# Side-chain replacements in a minibinder against a DUF3791 protein

The target is a DUF3791 domain-containing protein from Bacteroidales. Its site is a mostly helical surface where hydrophobic side chains lie among charged and polar ones.

Target sequence: MNTNFKKIGELLYLRRKSKGLTQDEVGAMIGVQKAMVSKVENGLCVNFNTISRIADALEVEPVVELKPIKKADKNVIDYIMTAIIEFSKRHRLTIREASNYLNRFKGIAFLTEFYDVEHTLSFNDCVDDLTVVCQNNGGAIK

Starting binder, 69 residues: MITQEQAEESIAYLQEARREGVTPENDEEIFRRLATLTEFARQHPNADPQVLDDAQELLEFFLDKFFLN

The two are predicted to dock like this:
Amino acid sequence: MNTNFKKIGELLYLRRKSKGLTQDEVGAMIGVQKAMVSKVENGLCVNFNTISRIADALEVEPVVELKPIKKADKNVIDYIMTAIIEFSKRHRLTIREASNYLNRFKGIAFLTEFYDVEHTLSFNDCVDDLTVVCQNNGGAIK
Amino acid sequence: MITQEQAEESIAYLQEARREGVTPENDEEIFRRLATLTEFARQHPNADPQVLDDAQELLEFFLDKFFLN
């Protein structure tokens, strides 16, 4: 079940309880049966018009935002960490040294920006690219 | 091979480091423990789901702290 509909349903449930209203009463206010109010409150209704009508009856307004997915994809996180590990092995660095070097000289930024291509390559090719990228941005490791 | 006990020890260390904050005295160990968890997850994709979830949460937290905004 979509967690956004579960979340808004829970908020509507709490709002209805705080106003001292039953599902029957809210349903009557908008011309639906209590079973529909129950489905909305349990996240089982994906009809935003119905959600909005219940919210209106409860004197609240749902706010819809489109947020970028800020959290890096699990696959991207695993790839970045693995690339750091492989870079450290190639250049005989500690993980800390490789991490700091790659971050400082734009290697991490390169991996995140070009993930779609880089993750299809071997790690040897990826490390070659990182070495060149970092050199082009002031890094001394060859 | 990373054992589940080694992964759990690394999780415990990183959970404490998350609470206390990153310092020059602990950041090298933090990086080592992050690498350990990355290798554990690759070696044992079918390990205890709770251990894998805890490891992923810490990887996401510290990667964001070190490399992303």
């Amino acid at each position: 079940m979509n967690t956004n509909f579960k979340k808004i349903g829970e908020l509507l449930y709490l709002r209805r309880k705080s106003k001292g209203l039953t599902q029957d009463e809210v349903g009557a206010m908008i011309g639906v049966q209590k079973a529909m109010v129950s489905k909305v409150e349990n996240g089982l209704c994906v009809n935003f018009n119905t959600i909005s009508r219940i919210a209106d009856a409860l004197e609240v307004e749902p706010v819809v935002e489109l947020k970028p997915i800020k959290k890096a994809d699990k696959n991207v996180i695993d790839y970045i960490m693995t690339a750091i590990i492989e870079f450290s092995k190639r250049h005989r660095l500690t993980i800390r040294e490789a991490s700091n070097y790659l971050n400082r000289f734009k290697g991490i930024a390169f991996l995140t920006e070009f993930y779609d291509v880089e993750h299809t390559l071997s790690f040897n090719d990826c490390v070659d690219d990182l070495t060149v990228v970092c050199q082009n941005n002031g890094g001394a490791i060859k | 091979m990373i054992t589940q006990e080694q992964a759990e020890e690394s999780i415990a260390y990183l959970q404490e480091a998350r609470r206390e904050g990153v310092t020059p005295e602990n950041d090298e160990e933090i990086f080592r423990r992050l690498a350990t968890l990355t290798e554990f997850a690759r070696q044992h994709p079918n390990a205890d789901p709770q251990v894998l979830d805890d490891a992923q949460e810490l990887l996401e937290f510290f990667l964001d702290k070190f490399f992303l905004n």

Every structure here is modelled, and every effect on binding is a computational judgement of that modelled interface, not a measurement.

On binder helix 2, D27, E28 and F31 gather around target R96, while A35, T38 and R42 run along target I95, I85, M81 and T82. Binder helix 3 stretches from target K74 past I77 and I80 to N103 and I108. Each variant is built from and compared with the reference, the best design so far, which is initially the starting binder.

## The hydrophobic contacts of helices 2 and 3

The first variant is F67V, replacing a helix 3 ring that rests against target I84, S99, N103 and I108. Predicted call: little effect on binding. Valine keeps only I108, while binder E28 gains a hydrogen bond to target T94. Either the ring's extra reach adds little or the new contact compensates. The reference keeps F67.

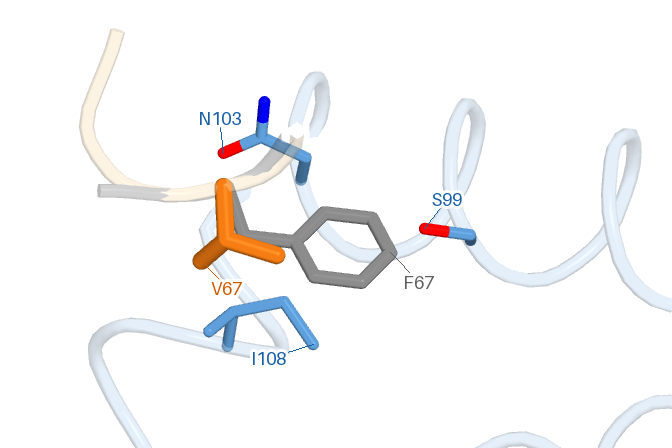
F67V beside target S99, N103 and I108, with the old binder laid onto the new pose, the old side chain gray, the new one orange and target residues blue. Dashes in these pictures mark polar contacts in a single prediction; the text follows the consensus of the predictions, so the two can differ.

F31Q replaces the helix 2 ring that lies against target I95, R96 and S99. Once it is made, the binder is predicted to hold the target far more loosely. No reliable bound arrangement emerges, which suggests that a flexible, polar amide cannot stand in for a flat hydrophobic face here.

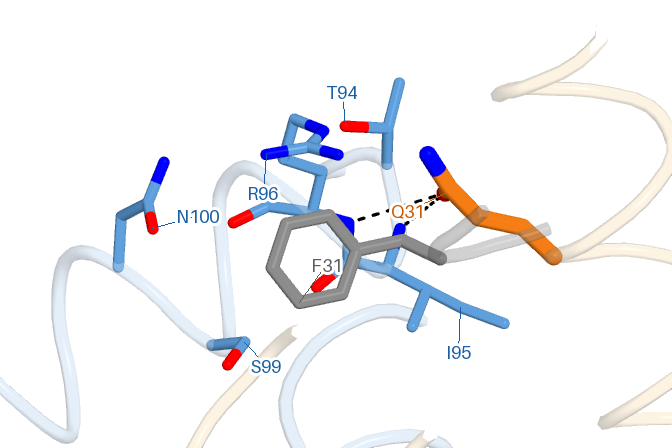
F31Q with target T94, I95, R96, S99 and N100.

L34K and T38G come together on helix 2, where L34 grazes target M81 and T38 sits against M81 and I85. With this pair, the binder is expected to bind far less avidly, and it cannot be placed with confidence. Lysine brings charge near a hydrophobic patch, while glycine removes packing and tends to weaken helices. Either could be responsible.

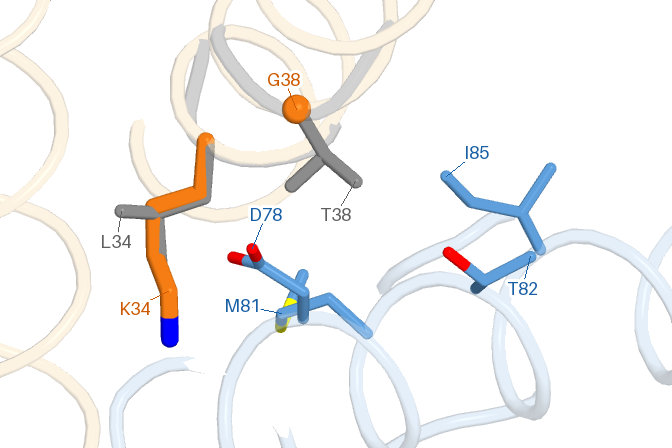
T38G and L34K near target D78, M81, T82 and I85, with the variant laid onto the earlier design's pose.

Next is L34V alone, at the leucine that only brushes target M81. The computed call is reduced binding, with an uncertain pose. So faint a contact does not explain the loss. Leucine may instead support the binder's own fold, which the shorter, β-branched valine would do less well.

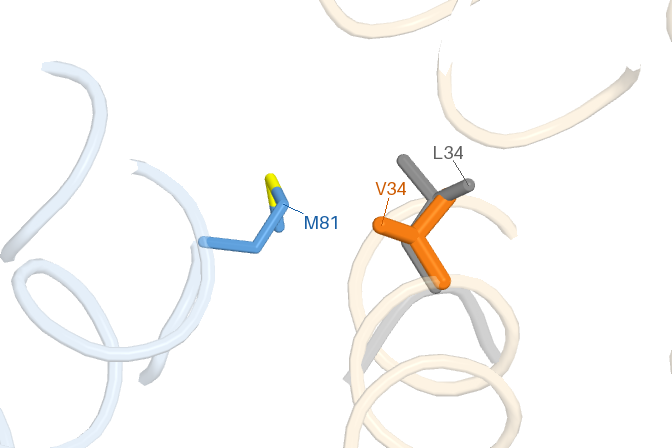
L34V beside target M81.

F31L and A35E change both the ring on target I95, R96 and S99 and the alanine against target I85 and I95. With both in place, modelled binding is far looser and no dependable pose remains. Leucine lacks the aromatic face, and glutamate would push a charge between two isoleucines, but their effects cannot be separated.

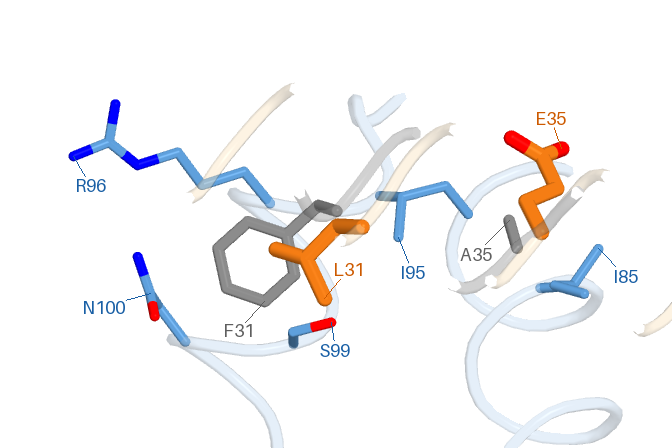
F31L and A35E with target I85, I95, R96, S99 and N100.

F67I revisits the ring that touches target I84, S99, N103 and I108. With isoleucine, the binder is expected to bind much as before. Like valine, it reaches only I108, and this time nothing is gained elsewhere, so a smaller hydrophobic residue seems sufficient. F67 stays.

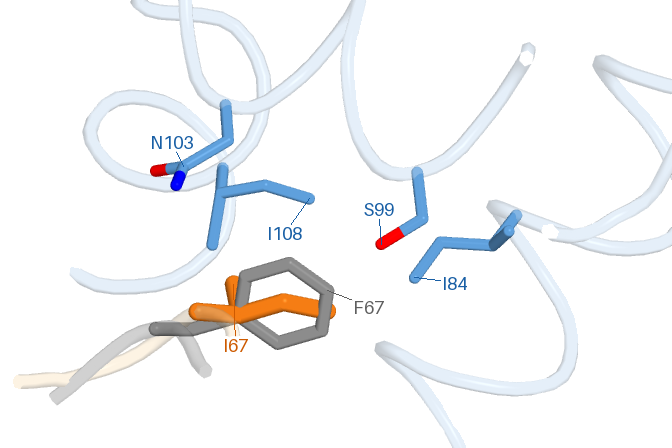
F67I with target I84, S99, N103 and I108.

## Around target R96, M81 and I77

Q15R changes a helix 1 residue with no persistent target contact, and its partner D27E lengthens an acid that forms a salt bridge with target R96. Predicted call: essentially unchanged binding. Binder R15 makes no lasting contact either, and E27 touches R96 without the bridge, so that bridge appears dispensable. Neither replacement is kept from this variant.

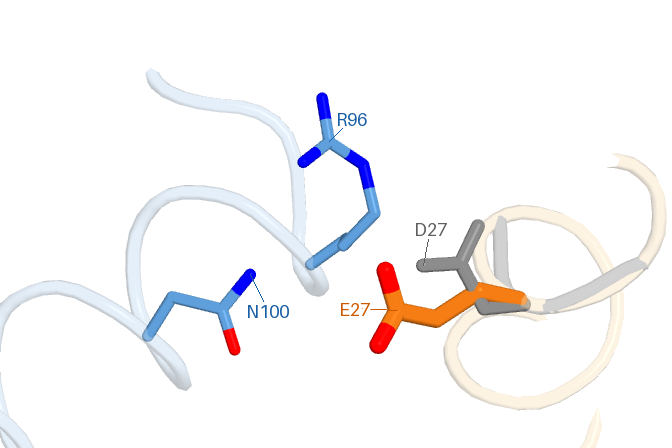
D27E near target R96 and N100, with the old binder laid onto the new pose.

T38V alters the threonine on target M81 and I85, while E60P replaces a helix 3 glutamate lying against target I77. Once both are introduced, predicted binding is much looser and the binder's placement is unresolved. Proline inside a helix is the likelier cause, since it interrupts backbone hydrogen bonding, but valine is not tested alone.

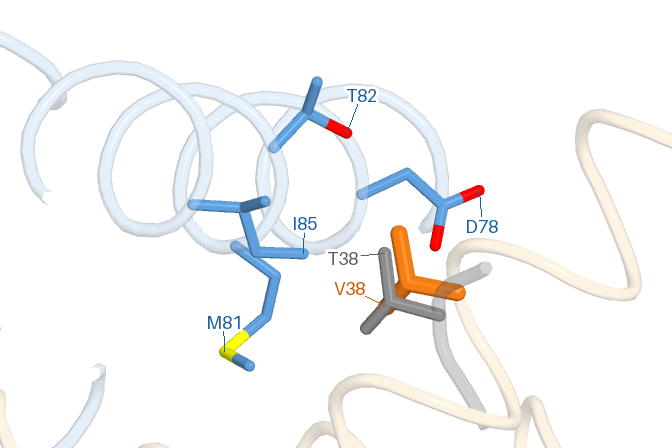
T38V with target D78, M81, T82 and I85.

L63F enlarges the helix 3 leucine that meets target I77, I80 and M81. With phenylalanine, the binder is predicted to bind far more avidly. The ring touches the same residues, and binder L68 now settles against target K70 and K71. The larger side chain probably fills this hydrophobic patch better and may help seat the end of the helix. This variant becomes the reference.

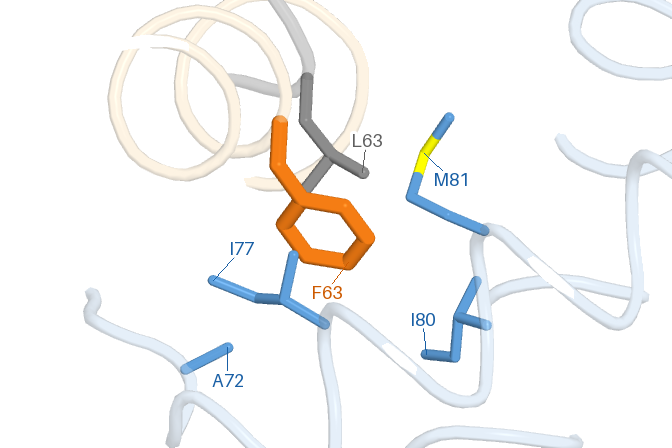
L63F with target A72, I77, I80 and M81.

## The helix 2 face over target I95

On the new reference, F31W enlarges the ring against target I95, R96 and S99. The computed call is about the same binding. Tryptophan keeps those partners, reaches target M81 and I84, and hydrogen-bonds to S99, while binder L59 also meets M81. However, binder F63 loses M81, F67 loses S99, and F66 loses its backbone hydrogen bond to target N103. The gains and losses plausibly cancel, and F31 stays.

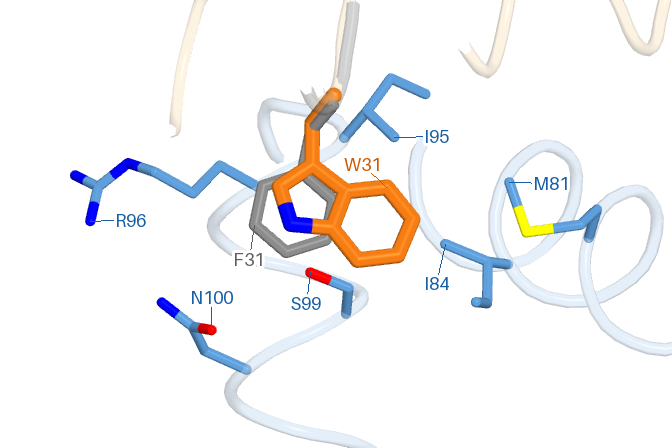
F31W with target M81, I84, I95, R96, S99 and N100.

A35Y puts a large ring where alanine meets target I85 and I95. Once it is made, the modelled binder holds on far more loosely. Tyrosine touches only I85. Binder T38 loses its packing with target M81 and I85, as does R42 with T82, although E28 gains contacts with target T94 and I95. The bulk seems to prop part of helix 2 off the surface.

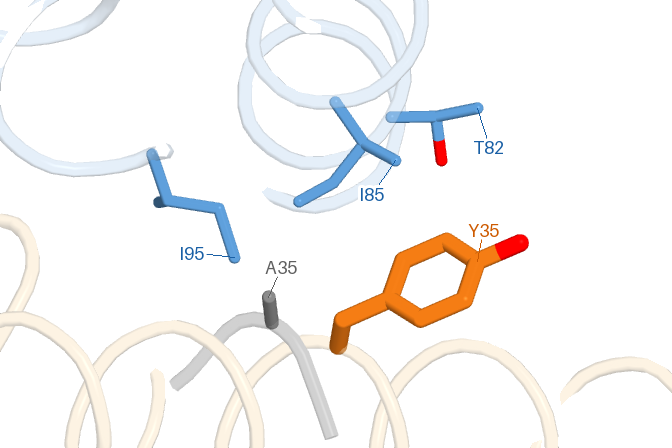
A35Y with target T82, I85 and I95.

F31Y adds a hydroxyl to the ring on target I95, R96 and S99, and E60Y replaces the glutamate on target I77. With both tyrosines, the binder is expected to bind less avidly. Y31 keeps its partners and hydrogen-bonds to target N100. Y60 touches I77 and target K71, which binder L68 loses. Displacing L68 or partly burying a hydroxyl could outweigh the added contacts, but neither is isolated.

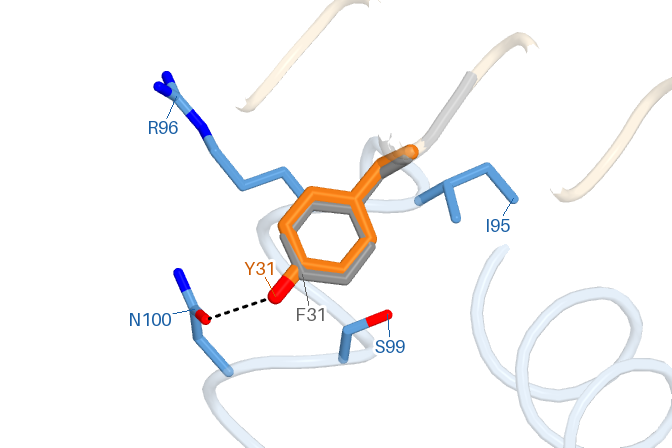
F31Y with target I95, R96, S99 and N100.

F31Q is now tried alongside F63, again removing the ring from target I95, R96 and S99. Predicted call: greatly reduced binding. Glutamine touches R96 and hydrogen-bonds to S99 but leaves I95. Binder F67 trades target N103 for M81, and L68 comes away from target K70 and K71. A hydrogen bond apparently cannot repay the lost hydrophobic packing.

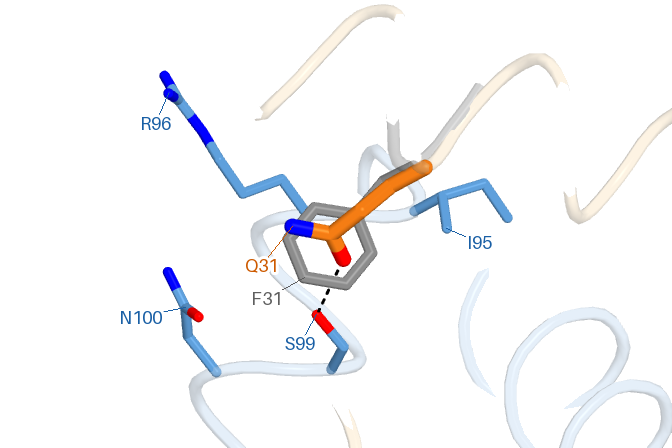
F31Q with target I95, R96, S99 and N100.

## The charged rim and the end of helix 3

E39R reverses a binder charge that lies on target I85 and pairs with K89, while D64P replaces a helix 3 residue that skims target K70. With both adopted, computed binding is far looser, and the model gives no trustworthy pose. Repulsion from K89 and a proline-distorted helix are both plausible causes.

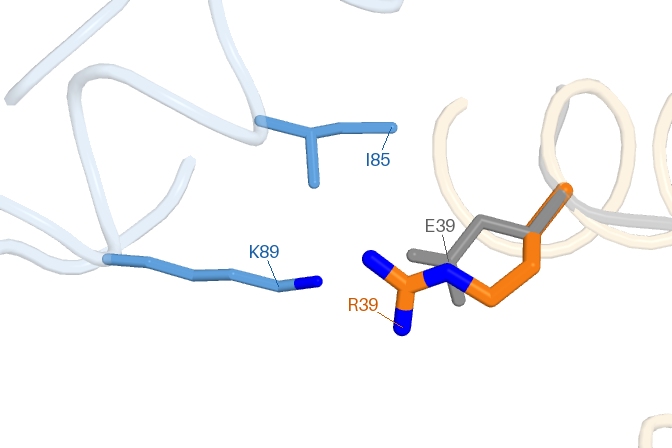
E39R near target I85 and K89, with the variant laid onto the earlier design's pose.

F63L restores leucine over target I77, I80 and M81, and L68F enlarges the residue against target K70 and K71. With this exchange, the binder is predicted to bind less avidly. L63 keeps the same partners, and F68 moves to target A72, I80, I108 and T112. Binder L34 also gains target M81, and R42 forms a salt bridge with target E86. Given the effect of L63F alone, losing that ring probably costs more than these contacts return.

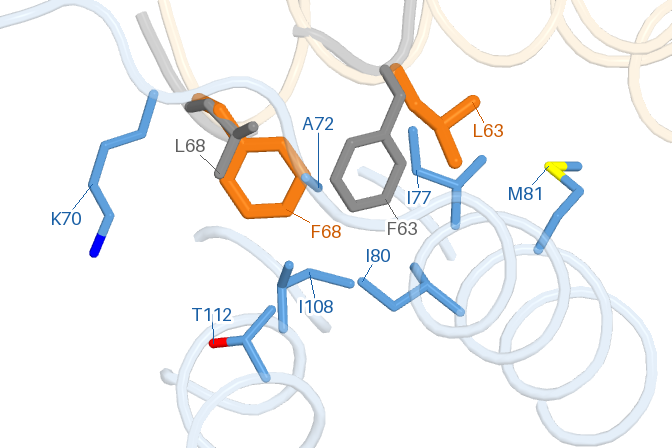
L68F and F63L with target K70, A72, I77, I80, M81, I108 and T112.

## The acidic pair and the aromatic contacts

D27E and E28D swap the binder's two acids against target R96, where D27 holds the reference's salt bridge. The predicted call is enhanced binding. Both still touch R96, but the bridge now comes from D28. Since D27E made little difference when paired with Q15R, the shorter acid at 28 may suit the arginine better, though it is not tested alone. Both replacements join the reference.

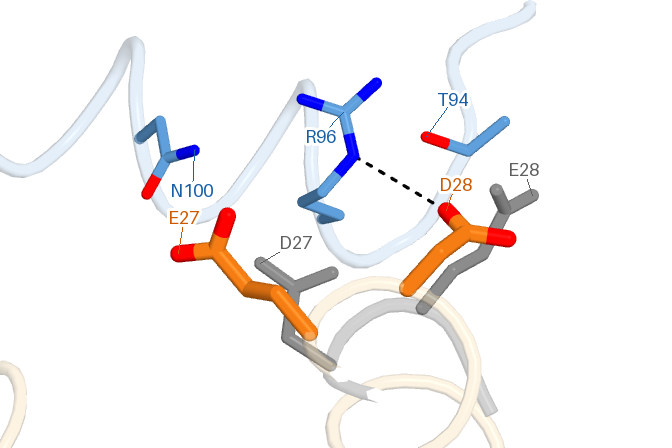
E28D and D27E with target T94, R96 and N100.

D28V removes that bridging acid, and F31Q removes the ring on target I95, R96 and S99. Once both are made, the binder is expected to bind far more loosely. V28 hardly reaches R96, and Q31 again bonds to S99 while leaving I95. Binder F67 exchanges target N103 and I108 for M81, and L68 loses target K70. F31Q alone was already very costly, so valine's share is unclear.

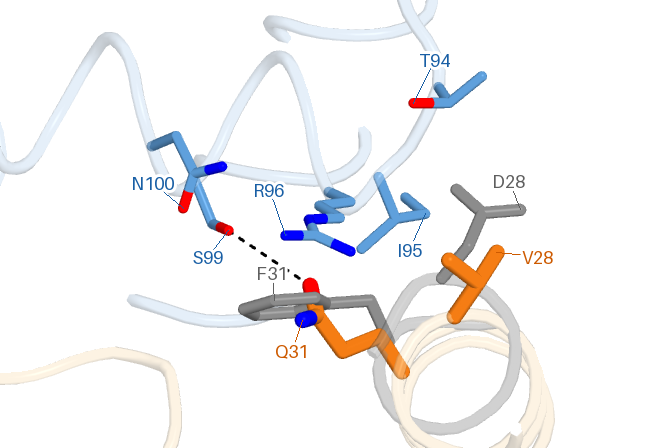
F31Q and D28V with target T94, I95, R96, S99 and N100.

D28Q neutralizes the acid paired with target R96, and F63L shrinks the residue now resting on target A72, I77 and I80. With these two, predicted binding is far less avid and no convincing pose forms. Loss of the ring probably contributes, and loss of the charge may add to it.

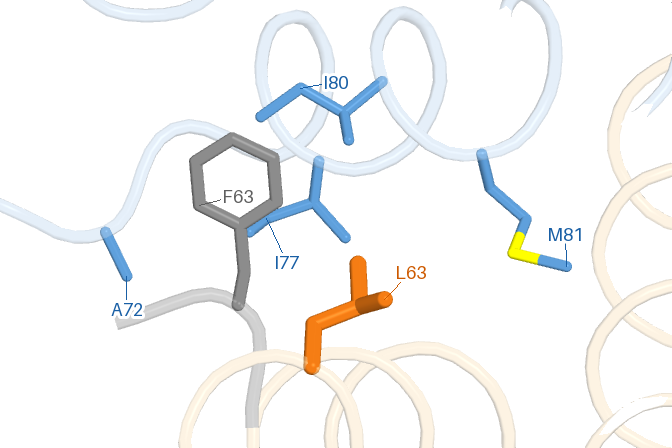
F63L with target A72, I77, I80 and M81.

## The whole interface

The best design carries D27E, E28D and L63F, and is predicted to bind far better than the starting binder, with a confidently modelled interface.

Final sequence: MITQEQAEESIAYLQEARREGVTPENEDEIFRRLATLTEFARQHPNADPQVLDDAQELLEFFFDKFFLN

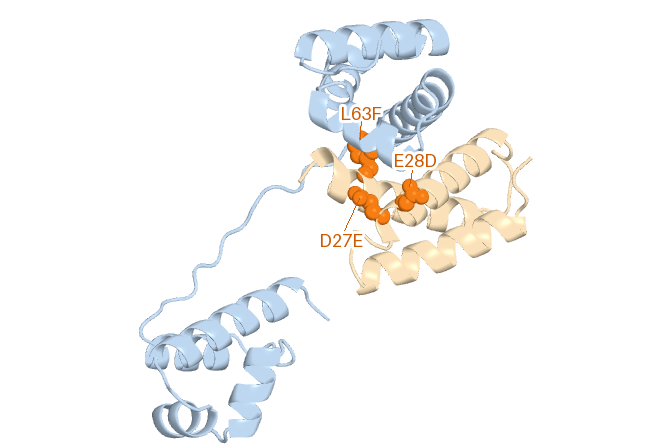
The final complex, with the target pale blue, the binder pale orange and side chains that differ from the start as orange spheres.

The predictions favor two aromatic anchors on the binder: phenylalanine at 63, over target A72, I77 and I80, and phenylalanine or tryptophan at 31, against target I95, R96 and S99. Between them, they favor a close fit of helix 2 to target M81 and I85, with a small alanine at 35 and with L34 and T38 retained. Target R96 is best served by glutamate at binder position 27 together with aspartate at 28. Binder L68 rests on the target's K70 and K71 loop, while position 67 tolerates smaller hydrophobic residues, at least in the starting design.

The predictions disfavor glutamine at 31, a bulky ring at 35, valine at 34 and a return to leucine at 63. Less certainly, because the evidence comes from paired replacements, they also disfavor proline or glycine within the contact helices, new charges beside the hydrophobic patch, and a positive residue facing target K89.